# Tuning a minibinder against a tRNA-specific adenosine deaminase

Target, the deaminase from candidate division CPR1 bacterium ADurb.Bin160: MINFKQNHILKLAIQEAEKSNYKQKLGAVIFDKKIIISSGHNTHSSKRKKLHPQFQKWNGSIHAEVDAIIRARKELKGCSLLVVRLNNKSEIRLAKPCKECMKYILYVGIKKIYYSSNKFPFIEKINMKNIW

Starting binder, 86 residues: NPVLEMNMMRMVMMMDEGVPDDAMQRFLADSEPTYNEYAAKMDAARGDDESRRVQLGFLDEVEAKFRRHGLPVQIPDDLKALVRSQ

The site spans a target helix bearing Asn7 and Leu10, strands bearing Leu82, Tyr114 and Ile123, and a loop with Phe120, Pro121 and Phe122. The binder's first two helices cover this largely hydrophobic surface, while its Asp16 and Asp21 pair with target lysines.

All structures and binding effects here come from computation, not experiment. Mutations always refer to the binder, and each variant is compared with the working design, the best so far.

## R10Q, L28M and E32R

Arg10 touches target Asn7, Leu28 meets target Phe120 and Pro121, and Glu32 leans on Phe120. What happens to binding with R10Q, L28M and E32R?

Prediction: binding decreases. The binder shifts, Gln10 finds no steady partner, and Met28 keeps only Pro121. Arg32 stays on Phe120, but binder Met13 leaves target Tyr114. Thinner packing may explain the loss.

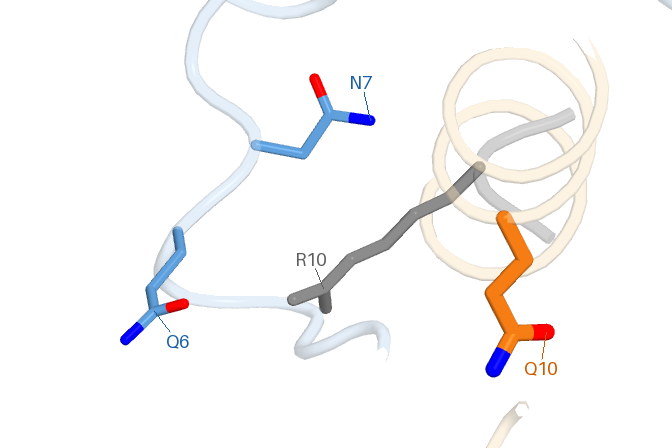
R10Q near target Gln6 and Asn7, with the old side chain gray, the new one orange and target residues blue. These views use one predicted model apiece and draw its polar contacts as dashes; the discussion ignores those that don't recur across predictions.

## E5F, E17G and E32Y

Glu5 rests on target Phe122 and Glu32 on Phe120, while Glu17 has no steady contact. Would E5F, E17G and E32Y make the complex more or less stable?

Prediction: much less stable. No reliable binding mode emerges. The added rings might crowd the target's loop, or glycine might loosen the binder's helix.

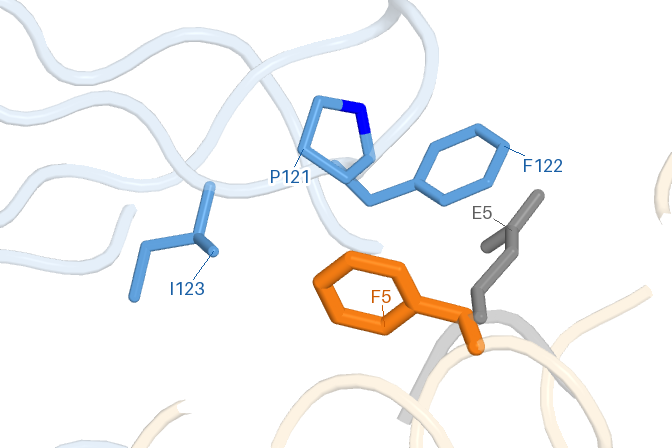
E5F laid onto the earlier pose, with target Pro121, Phe122 and Ile123.

## E5D, E32F and Y35F

Like the two glutamates, Tyr35 lies against the target's loop, touching Phe120 and Phe122. Is binding lower or higher after E5D, E32F and Y35F?

Prediction: far lower. The binder again cannot be placed confidently. Both this variant and the last alter position 5 and put a ring at 32, so either site could be responsible.

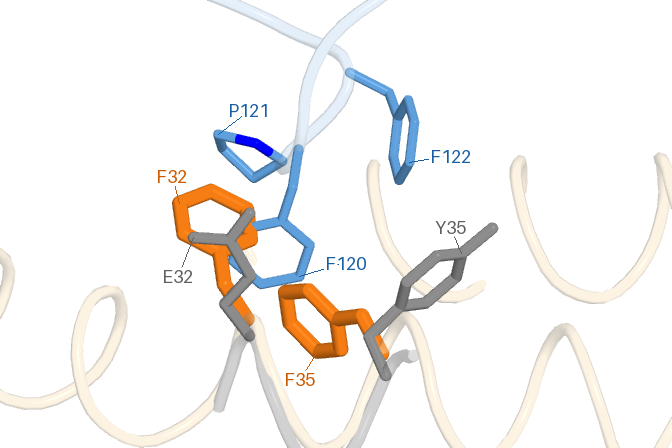
E32F and Y35F laid onto the earlier pose, with target Phe120, Pro121 and Phe122.

## V3T

Val3 sits in the binder's opening loop, without a steady target contact. Suppose we introduce V3T: how does binding respond?

Prediction: binding increases, and V3T enters the working design. Thr3 has no lasting partner either, so contacts do not explain the gain. A polar side chain may better suit the start of the helix.

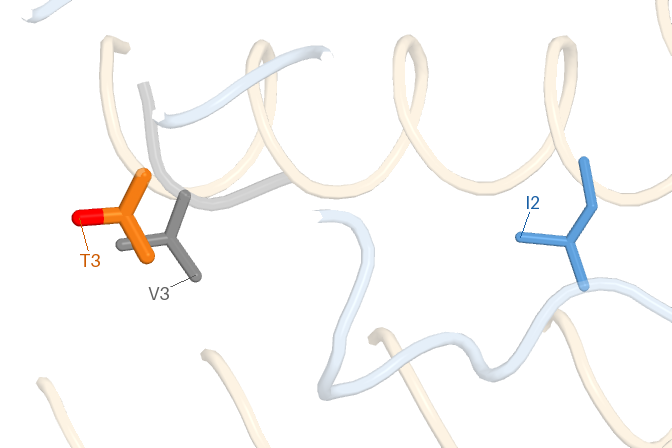
V3T, shown with target Ile2.

## N7S and R10L

Binder Asn7 has no regular partner, while Arg10 touches the target's own Asn7. With N7S and R10L, is the complex more or less stable?

Prediction: much less stable. The binder adopts a different pose, with Ser7 against target Phe120 and Phe122 and its Leu10 disengaged. The pair seems to disturb how the first helix sits.

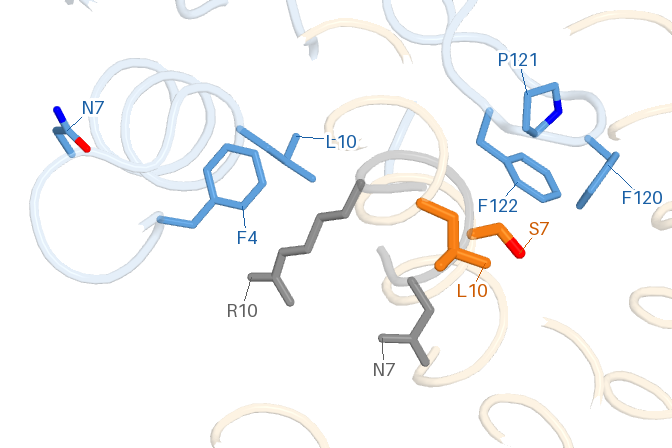
N7S and R10L, with target Asn7, Leu10, Phe120 and Phe122.

## M9S

Met9, in the first helix, nestles among target Leu10, Ile92, Ser116, Phe122 and Ile123. Does M9S leave binding lower or higher?

Prediction: lower. Ser9 reaches only Ile123. Binder Met6 trades target Leu10 for Ile92, and Asp16 loses its salt bridge to target Lys112. Small, polar serine probably leaves a hydrophobic hollow unfilled.

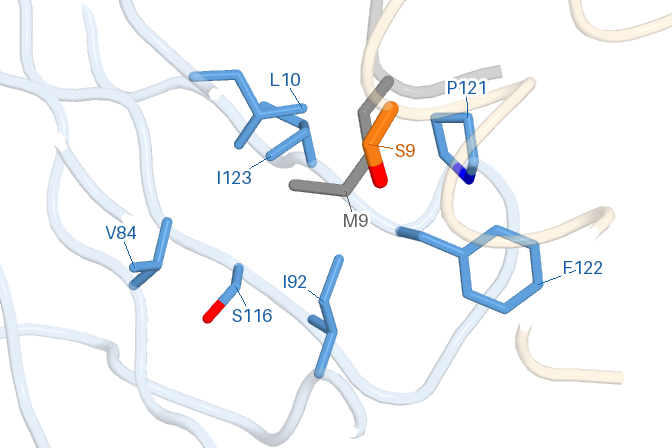
M9S amid target Leu10, Ile92, Ser116, Phe122 and Ile123.

## E5P, M6E and A64K

Glu5 touches target Phe122, Met6 touches target Leu10 and Ile14, and Ala64, in the third helix, has no steady contact. What do E5P, M6E and A64K do to binding?

Prediction: binding increases, and all three are kept. Pro5 retains Phe122, Glu6 retains Ile14, and Lys64 stays uninvolved. Contacts offer little explanation, though proline often fits well in a helix's first turn.

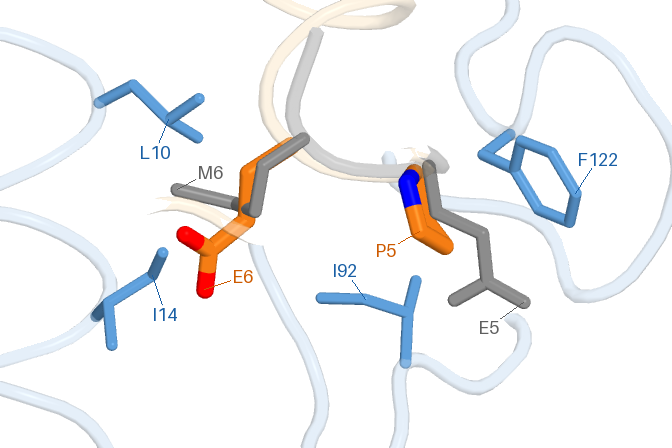
M6E and E5P, with target Leu10, Ile14, Ile92 and Phe122.

## E6D, R10K and E32L

Glu6 lies on target Ile14, Arg10 on target Asn7 and Leu10, and Glu32 on target Phe120. Would E6D, R10K and E32L stabilize or destabilize the complex?

Prediction: it is far less stable. Asp6 only grazes target Leu10 and Ile92. Lys10 meets target Phe4 and makes a backbone hydrogen bond with Asn7, while Leu32 keeps Phe120. Aspartate's shorter reach and weaker helix preference may contribute.

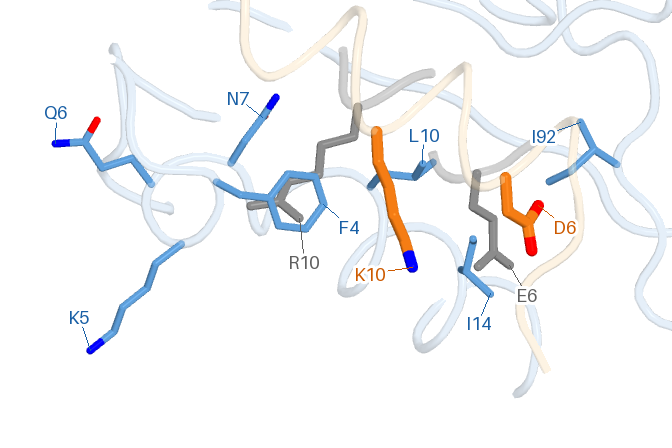
R10K and E6D, with target Phe4, Asn7, Leu10, Ile14 and Ile92.

## R10L

Arg10 still lies along target Asn7 and Leu10. Is binding lower or higher after R10L alone?

Prediction: neither; essentially the same, so the working design stands. The leucine touches Asn7. Arginine's charge appears dispensable, which casts suspicion on N7S in the earlier pair, although the background has since changed.

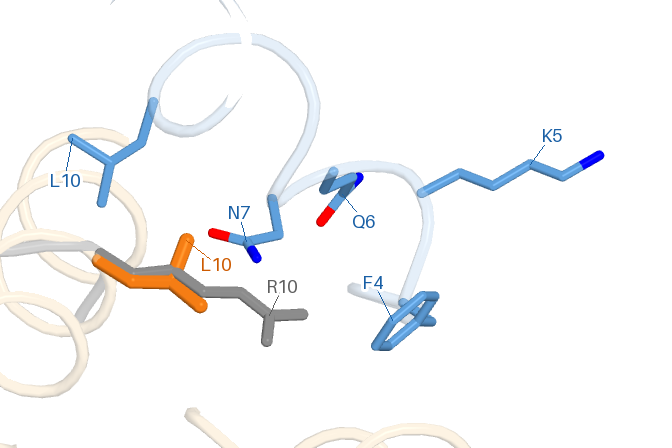
R10L beside target Gln6, Asn7 and Leu10.

## E6Y, E32D and P72Q

Glu6 contacts target Ile14 and Glu32 target Phe120, while Pro72, in a loop, shares a backbone hydrogen bond with target Ile2. What becomes of binding with E6Y, E32D and P72Q?

Prediction: binding falls sharply, and no dependable pose remains. Tyrosine's bulk, aspartate's shortness or the loss of proline's rigidity could each play a part.

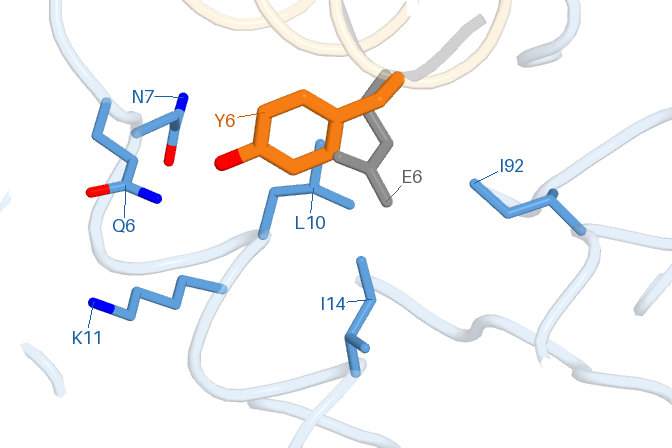
E6Y near target Leu10, Lys11, Ile14 and Ile92.

## Q74E

Gln74, in the fourth helix, rests against target Met1. If Q74E goes in, is the complex more or less stable?

Prediction: about equally stable, and the mutation is dropped. Glu74 keeps Met1 and adds a backbone hydrogen bond with target Ile2. Contacts with this possibly mobile chain end may be worth little.

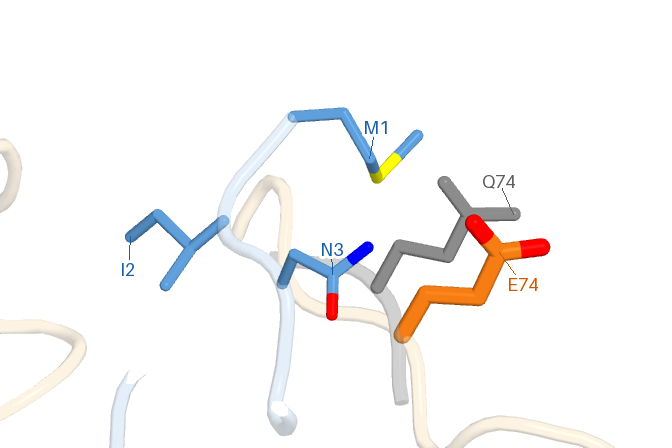
Q74E beside target Met1, Ile2 and Asn3.

## R10L, S31L and R68Q

Arg10 meets target Asn7 and Leu10, Ser31 in the second helix brushes target Phe120, and Arg68 has no steady contact. Is binding lower or higher with R10L, S31L and R68Q?

Prediction: higher, and all three carry forward. Binder Leu10 spans target Gln6, Asn7 and Leu10, Leu31 settles on Phe120, and Gln68 stays free. Binder Glu17 also gains a hydrogen bond to Gln6. Since R10L alone changed little, covering Phe120 is a plausible contributor, though S31L is never tested separately.

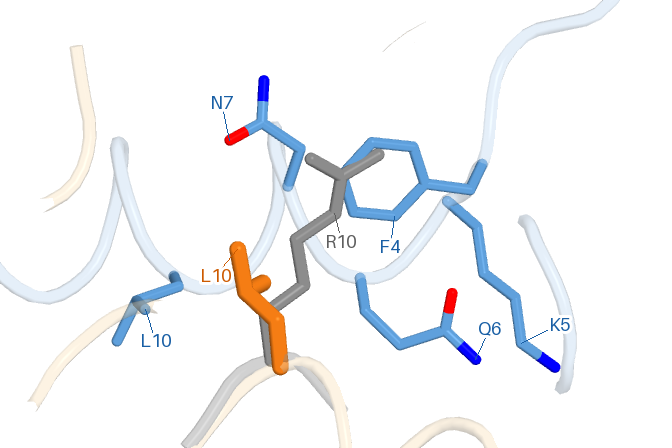
R10L with target Phe4, Gln6, Asn7 and Leu10.

## M13Q and L28Y

Met13 reaches target Phe31, Leu82, Tyr114 and Ile123, while Leu28 covers target Phe120 and Pro121. How does binding respond to M13Q and L28Y?

Prediction: binding decreases greatly. Gln13 retains only Tyr114 and Ile123, and Tyr28 only Pro121. A polar amide probably suits the oily pocket poorly, and tyrosine may be too bulky for the loop.

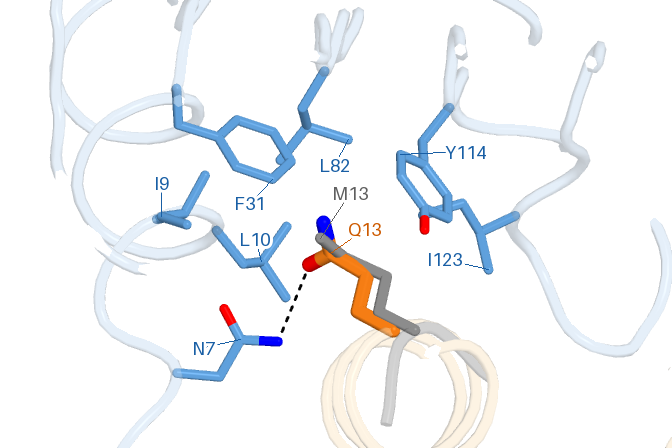
M13Q among target Phe31, Leu82, Tyr114 and Ile123.

## P2I and D77F

Pro2, in the opening loop, just skims target Asn7, and Asp77, in the fourth helix, has no steady partner. Would P2I and D77F make the complex more or less stable?

Prediction: more stable, and both are kept. Neither new residue holds a contact, so the effect looks indirect. Binder Met14 now meets target Gln6, and binder Ala81 and Leu82 meet target Ile2 and Phe4, respectively.

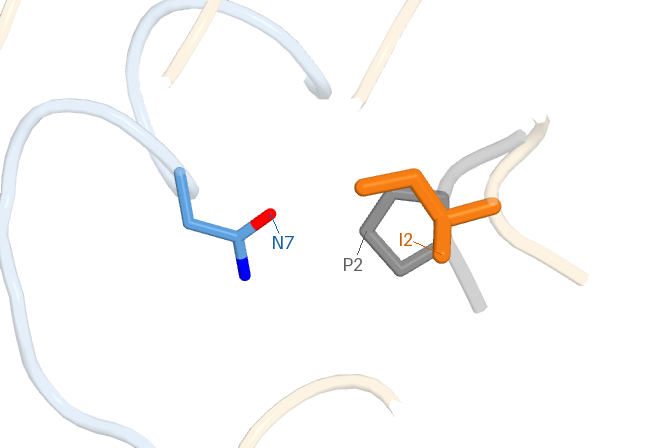
P2I, shown with target Asn7.

## E32N and S85E

Glu32 leans on target Phe120, and Ser85, ending the fourth helix, scarcely reaches target Ile2. Do E32N and S85E lower or raise binding?

Prediction: neither, so the working design is unchanged. Asn32 keeps Phe120, while Glu85 lies against Ile2 and hydrogen-bonds to its backbone. An exposed bond may merely replace one with water.

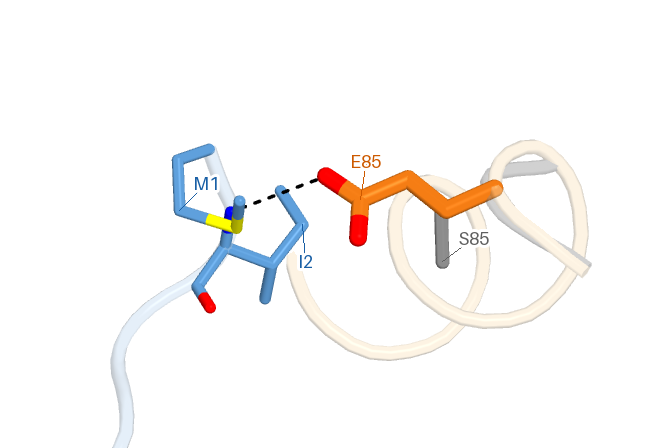
S85E beside target Met1 and Ile2.

## D78Y

Asp78, in the fourth helix, touches target Phe4. What happens to binding if we introduce D78Y?

Prediction: binding stays put, and Asp78 remains. Tyr78 touches the same residue, perhaps too near the interface's edge for a larger ring to help.

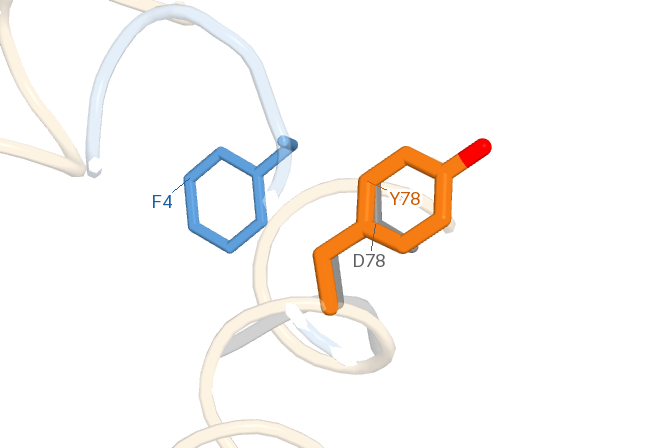
D78Y next to target Phe4.

## M9F, L10V and E32M

Met9 sits between target Leu10, Ile92, Ser116, Phe122 and Ile123. Binder Leu10 covers target Gln6, Asn7 and Leu10, and Glu32 meets target Phe120. Is the complex more or less stable with M9F, L10V and E32M?

Prediction: less stable. Phe9 gains target Leu82 and Val84 but loses Ile92, while binder Met13 loses that same Leu82. Val10 no longer reaches target Leu10, and Met32 keeps Phe120. The rigid ring may displace its neighbor, though the shorter valine could also matter.

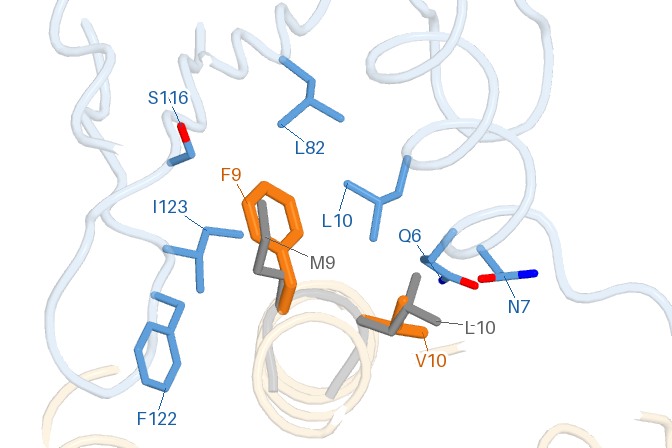
M9F and L10V, with target Asn7, Leu10, Leu82, Phe122 and Ile123.

## E17G and L28M

Glu17 hydrogen-bonds to target Gln6, and Leu28 rests on target Phe120 and Pro121. Is binding lower or higher after E17G and L28M?

Prediction: essentially the same, and neither is adopted. Gly17 gives up the hydrogen bond, which appears expendable. Met28 keeps both partners this time, suggesting that methionine can stand in for leucine in this background.

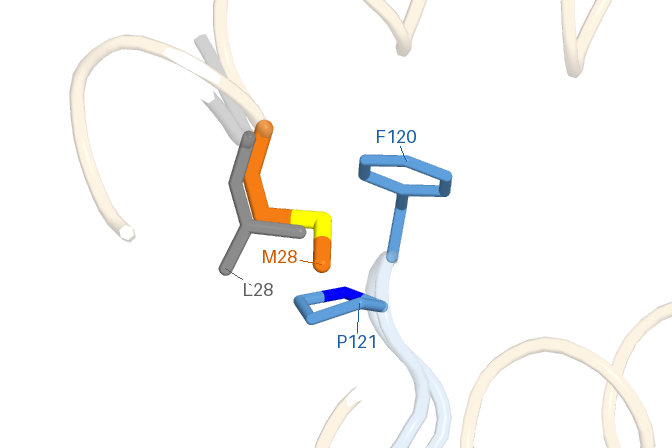
L28M against target Phe120 and Pro121.

## What this target wants

The best design carries P2I, V3T, E5P, M6E, R10L, S31L, A64K, R68Q and D77F. It has a confidently modelled interface and is predicted to bind far better than the starting binder.

Final binder: NITLPENMMLMVMMMDEGVPDDAMQRFLADLEPTYNEYAAKMDAARGDDESRRVQLGFLDEVEKKFRQHGLPVQIPFDLKALVRSQ

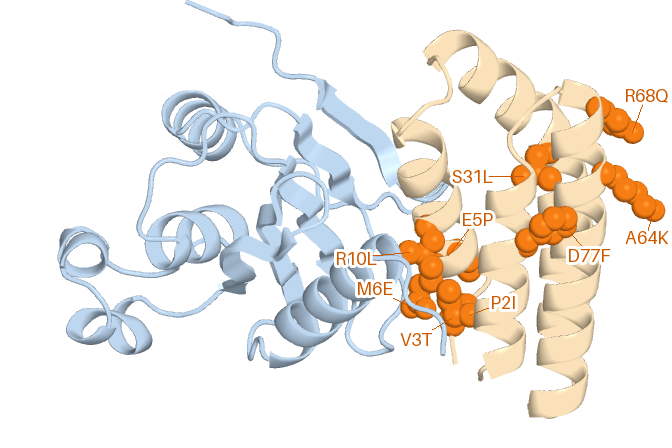
The final complex, target pale blue and binder pale orange, with side chains that differ from the start as orange spheres.

The predictions favor flexible hydrophobic side chains at the center: binder Met9 and Met13, with Val12 alongside, surrounding target Ile123. Binder Pro5, Met8, Leu28, Leu31 and Tyr35 offer nonpolar surfaces to the target's Phe120–Phe122 loop, while Glu6 and Leu10 lie along its helix. Binder Asp16 pairs with target Lys112 and Lys125, and Asp21 with Lys125, although neither acid is tested by mutation.

The models argue against serine at binder position 9 and, less directly, against phenylalanine there, glutamine at 13, serine at 7 and aromatic rings at 5, 6, 28 or 32, all seen only in combinations. Added contacts from positions 74 and 85 to the target's N-terminus bring no predicted gain, whereas changes near the binder's own N-terminus can help without touching the target.